A histidine on a β-strand, with an arginine and helix-borne leucines nearby, marks the binding site on subunit IIA of a PTS sugar transporter from Acholeplasmataceae.

Target sequence: MNIFKETHIYLDLAIENKQALFNFIGDELKKLGRVTESKDFVRALNKRESEISTGIGDGLAIPHALDTSVLFPTVLYMRLKEPIAYEALDQKPVQEIFSIAMPNSYQKEHLEILSKIANLYLDDATKEALQAANTASKVYQLLSKTLK

Starting design, a 74-residue minibinder: GVLEQARELKRSGFTSAEVLRFLVAASVDFEGALISAQNEGKPVDAAEAREKLKINLYALVENLAEYRREKAAQ

The binder initially meets this site mainly through its second helix. All structures and outcomes below are computed, and none was measured.

## Variant 1: E31Y

The E31Y variant's predicted grip on the target is looser than the starting design's. Binder Glu31 forms a salt bridge with target Arg48, hydrogen-bonds to His64 and His110, and packs against Leu111 and Leu114. Tyrosine, bulkier and uncharged, cannot keep the salt bridge, which may explain why no reliable pose emerges.

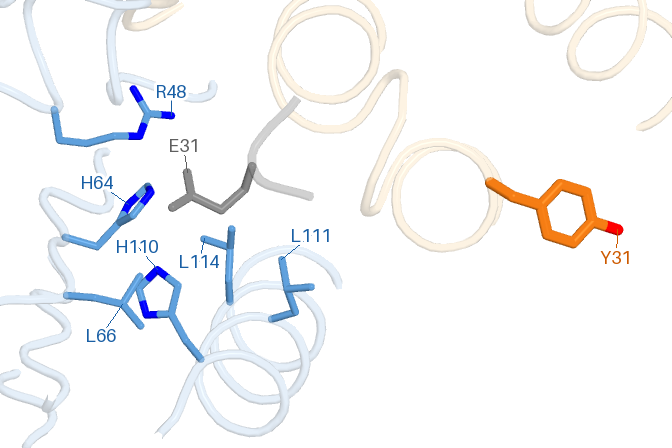
E31Y overlaid on the earlier pose near Arg48 and His64, with the old side chain gray, the new one orange and target residues blue. Only one of the repeated predictions is pictured each time, with dashes for its possible hydrogen bonds; the text counts only contacts that most of the models share.

## Variant 2: N39Q

The N39Q variant, modelled in complex with the target, is seemingly a much stronger binder. Binder Asn39 hydrogen-bonds to target Gln107, whereas the longer glutamine only grazes Asn104 and Gln107.

The pose shifts, however. Binder Ser36 now hydrogen-bonds to Gln107, Gln38 hydrogen-bonds to Glu51, and Val28 meets Leu111, while binder Leu20, Leu23 and Phe30 lose contact with Gly57, Leu89 and Glu51, respectively. The gain probably comes from this reseating. N39Q is carried forward.

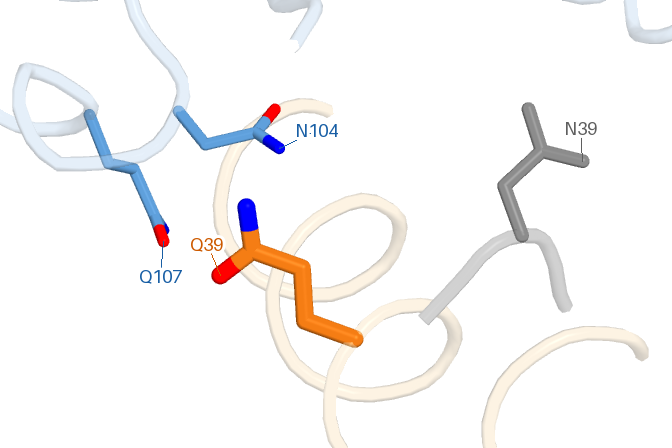
N39Q beside target Asn104 and Gln107, with the old binder overlaid on the new pose.

## Variant 3: L20E

The predicted outcome for L20E, against the best design so far, is a large loss. Binder Leu20 rests on target Leu122 in helix 2's nonpolar contact surface. The glutamate variant has no dependable pose, plausibly because burying a charge against leucine is costly.

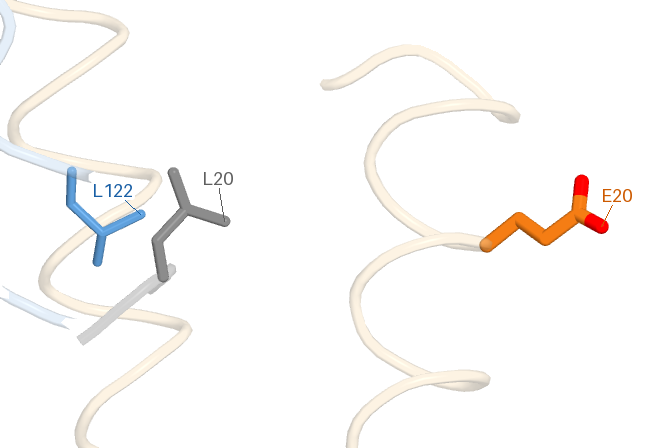
L20E overlaid on the earlier pose beside target Leu122.

## Variant 4: V24G and L34I

With V24G and L34I, the computed grip is far looser. In helix 2, binder Val24 packs against target Ala118 and Leu34 against Glu51. Glycine removes a side chain and destabilizes helices, while isoleucine branches closer to the backbone. Either could leave the complex as poorly defined as it is here.

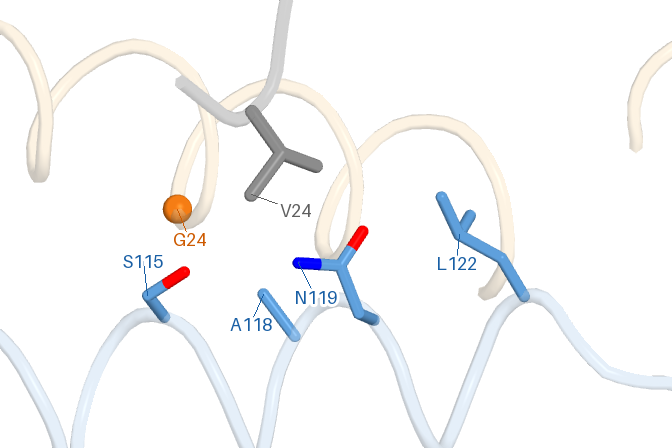
V24G overlaid on the earlier pose near target Ser115, Ala118 and Leu122.

## Variant 5: V28A and R68L

The variant carrying V28A and R68L is modelled as a much weaker binder, with no trustworthy placement. Binder Val28 contacts target Leu111 and Ser115, and Arg68, in helix 3, forms salt bridges with Asp58 and Asp124. Nonpolar bulk and positive charge are removed together, so their effects cannot be separated.

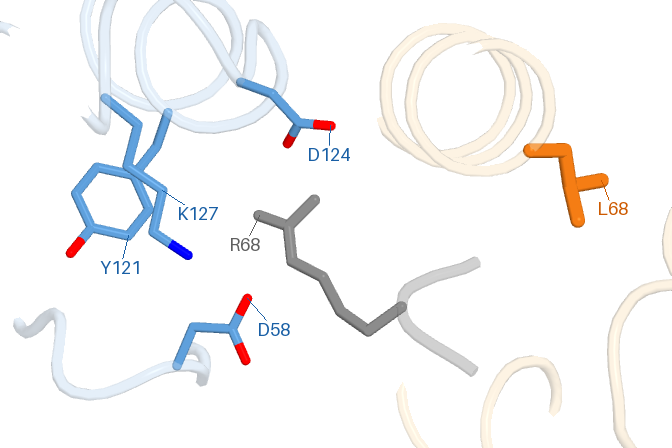
R68L overlaid on the earlier pose near target Asp58 and Asp124.

## Variant 6: V61K and R68E

For V61K with R68E, the predicted result is a heavy loss, and the pose is uncertain. Binder Val61 packs against target Leu89 and Asp90, where lysine may fit poorly. Glutamate at binder position 68 would face two aspartates, although Lys127 is also near. Both Arg68 replacements are consistent with a need for positive charge, but neither is tested alone.

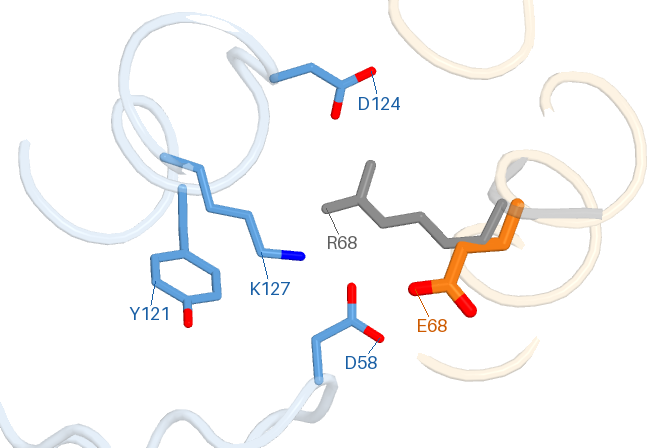
R68E overlaid on the earlier pose near target Asp58, Asp124 and Lys127.

## Variant 7: L53N

The L53N variant's hold on the target is predicted to be much looser. Binder Leu53, in helix 3, lies against Ile52 on a target loop. Smaller, polar asparagine probably covers this hydrophobic residue poorly, and no convincing complex results.

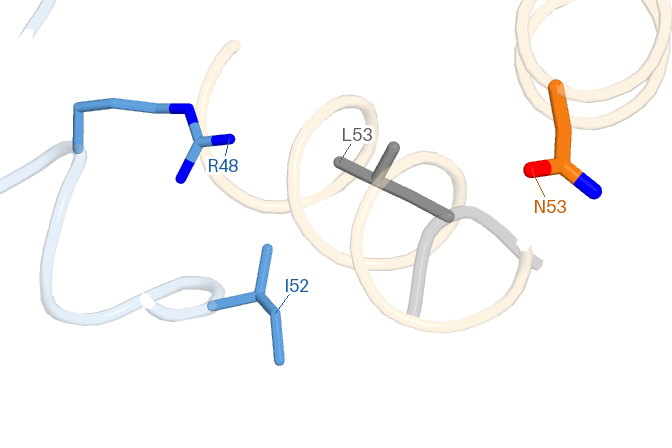
L53N overlaid on the earlier pose near target Arg48 and Ile52.

## Variant 8: I35P and S36H

Modelled with the target, the variant combining I35P and S36H appears far weaker and lacks a credible pose. Binder Ile35 packs against target Leu66 and Gln107, and Ser36 hydrogen-bonds to Gln107. Proline may distort helix 2, and histidine may be too large to replace serine.

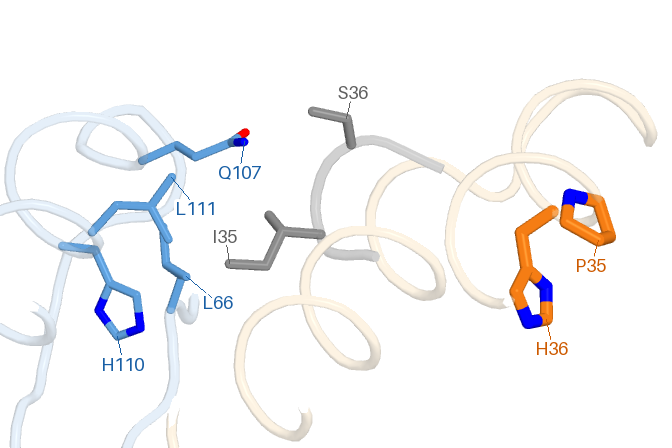
I35P and S36H overlaid on the earlier pose near target Leu66 and Gln107.

## Variant 9: Y58G and K71Y

The computed outcome for Y58G with K71Y is a large loss, with the binder's position unresolved. In helix 3, binder Tyr58 contacts target Leu89, and Lys71 pairs with Asp124. Glycine gives up the ring and tyrosine the charge, and either change could be responsible.

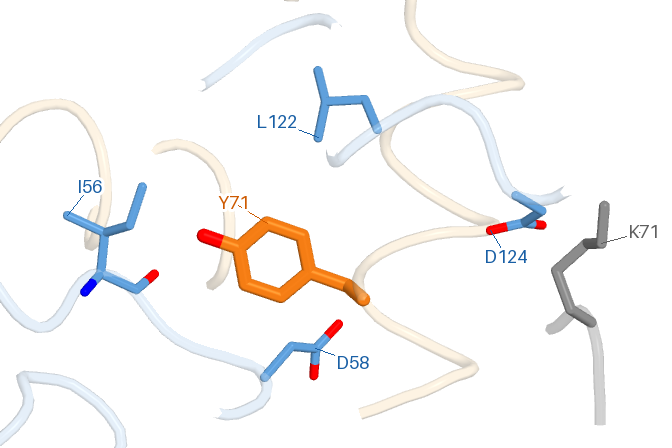
K71Y overlaid on the earlier pose near target Asp58 and Asp124.

## Variant 10: E31I

The E31I variant's expected grip is far looser, and its pose is unreliable. Isoleucine might suit target Leu111 and Leu114, but it cannot reproduce binder Glu31's salt bridge to Arg48 or hydrogen bond to His64. Taken with E31Y, this suggests that nonpolar contact does not substitute for the carboxylate.

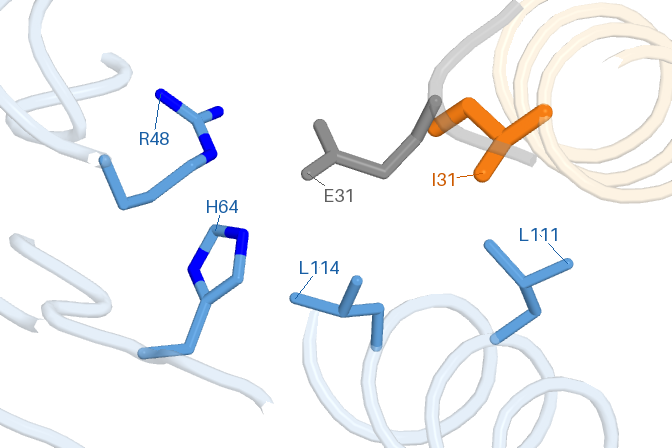
E31I among target Arg48, His64, Leu111 and Leu114.

## Variant 11: R21Q and S36I

The variant with R21Q and S36I is, in the model, a much weaker binder. Binder Arg21 only brushes target Asn119 and Leu122, whereas glutamine packs against both and hydrogen-bonds to Asn119. Meanwhile, binder Ile36 loses serine's hydrogen bond to target Gln107, and neighbouring Ile35 also leaves that residue. The losses around Gln107 may outweigh the new contacts, though neither mutation is isolated.

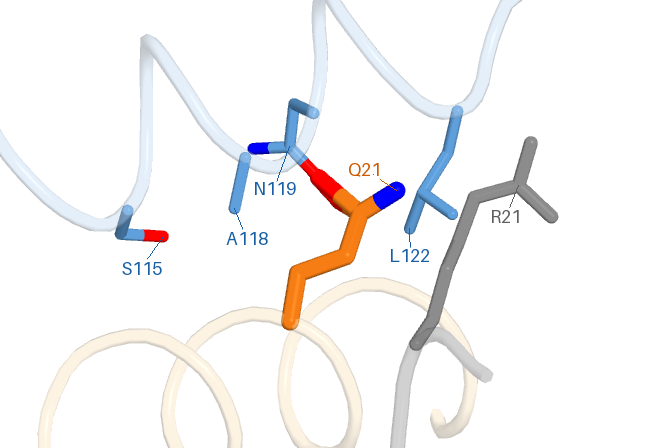
R21Q near target Asn119 and Leu122.

## Variant 12: A17L and L60Y

The predicted outcome for A17L with L60Y is a gain. Neither binder Ala17, in helix 2, nor Leu60, in helix 3, touches the target consistently. Now Leu17 reaches target Leu122, and Tyr60 lies against Ile56 and Leu122. Binder Leu64 also gains packing against Gly57, and Arg68 against Asp58. The larger side chains plausibly cover more hydrophobic surface, and both are carried forward.

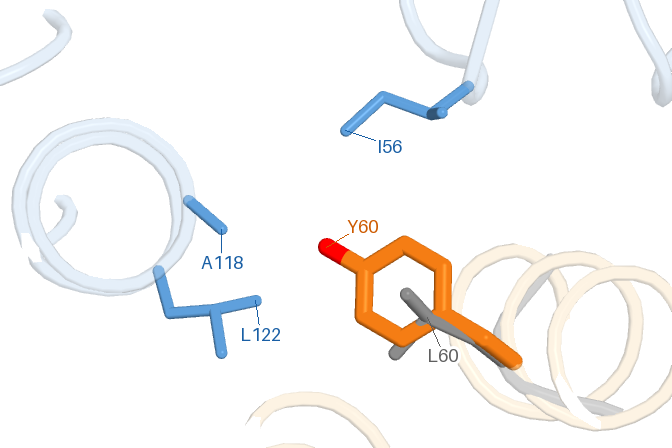
L60Y near target Ile56, Ala118 and Leu122.

## Variant 13: A6V and F14A

With A6V and F14A, the predicted grip is tighter than that of the best design so far. Binder position 6, in helix 1, and position 14, in a loop, make no persistent target contact before or after. Contacts therefore do not explain the gain. Both mutations are kept.

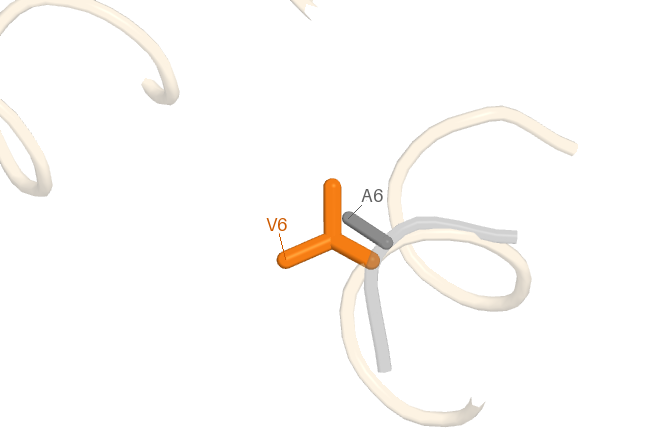
A6V, with no target residue close enough to be drawn.

## Variant 14: L34N and L64S

The variant bearing L34N and L64S is modelled as binding much more weakly, without a well-defined pose. Binder Leu34 packs against target Glu51, and binder Leu64 against the loop residues Gly57 and Asp58. Both replacements are smaller, polar and less favorable in helices, so packing or fold stability may suffer.

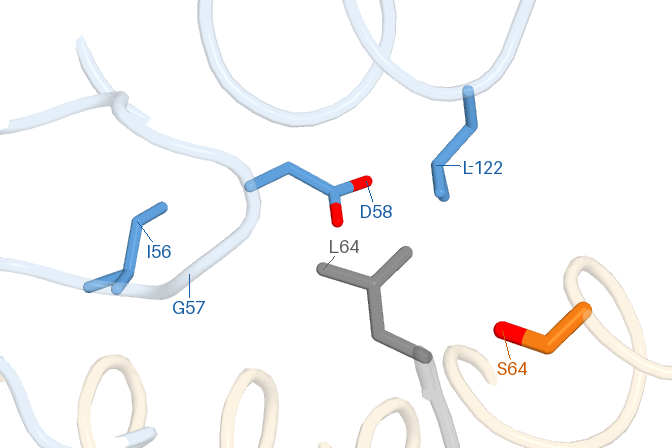
L64S overlaid on the earlier pose near target Gly57 and Asp58.

## Variant 15: E31P and K54L

For E31P with K54L, the computed outcome is a large loss, with no dependable pose. Proline removes binder Glu31's salt bridge to target Arg48 and may kink helix 2. Binder Lys54 packs against target Ile52, which leucine could plausibly do too. The earlier Glu31 variants make E31P the likelier cause, without proving it.

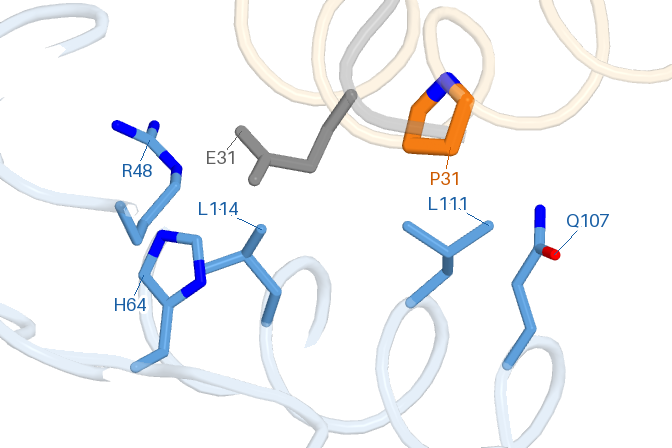
E31P overlaid on the earlier pose near target Arg48, His64 and Leu114.

## Variant 16: L64D and Y67F

With L64D and Y67F, the predicted grip is far looser and the placement doubtful. Aspartate replaces binder Leu64's nonpolar packing with a negative charge beside target Asp58. Phenylalanine lacks the hydroxyl with which binder Tyr67 can hydrogen-bond to target Asp124. Either change may contribute.

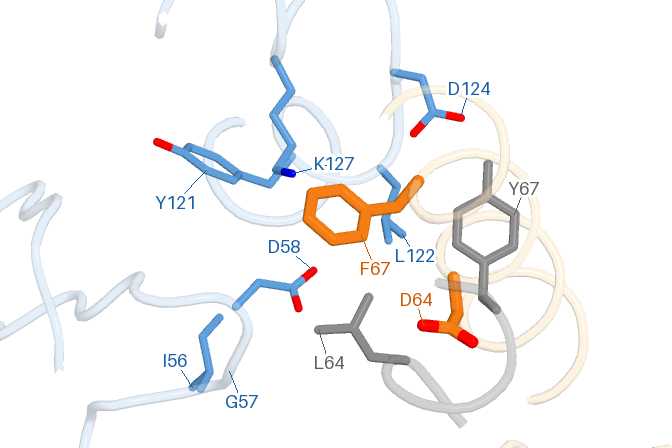
L64D and Y67F overlaid on the earlier pose near target Asp58 and Asp124.

## What the target favors

The best design overall is variant 13, which carries A6V, F14A, A17L, N39Q and L60Y. It is predicted to bind far better than the starting design, through a confidently modelled interface.

Final sequence: GVLEQVRELKRSGATSLEVLRFLVAASVDFEGALISAQQEGKPVDAAEAREKLKINLYAYVENLAEYRREKAAQ

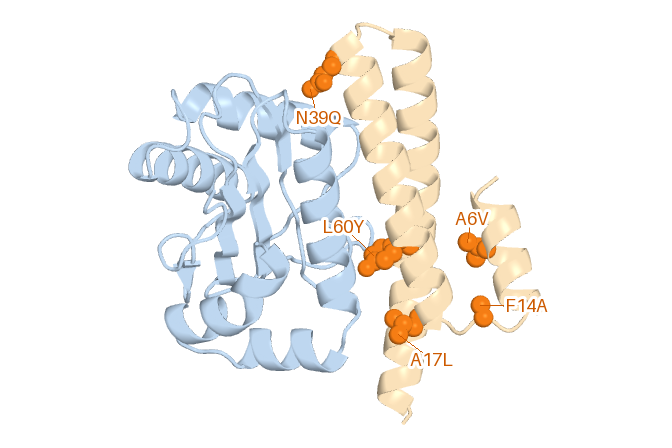
The final complex, with the target pale blue, the binder pale orange and the side chains that differ from the start as orange spheres.

The predictions favor a glutamate at binder position 31, paired with target Arg48 beside His64. They also favor hydrophobic side chains at binder positions 20 and 53, against target Leu122 and Ile52. Glutamine is preferred to asparagine at binder position 39, and in the final model it hydrogen-bonds to the backbone of target Asn104.

Evidence from paired mutations is less direct. It supports nonpolar packing from binder Leu17, Val24, Val28, Leu34, Ile35, Tyr58, Tyr60, Val61 and Leu64, and a small hydrogen-bonding residue, Ser36, facing target Gln107. Opposite target Asp58 and Asp124, it supports the positive charges of binder Arg68 and Lys71 and the hydroxyl of Tyr67.

The predictions disfavor losing the Glu31 carboxylate or placing polar groups on the hydrophobic contacts. More tentatively, they argue against acids facing the target's aspartates, and against glycine or proline within the contacting helices.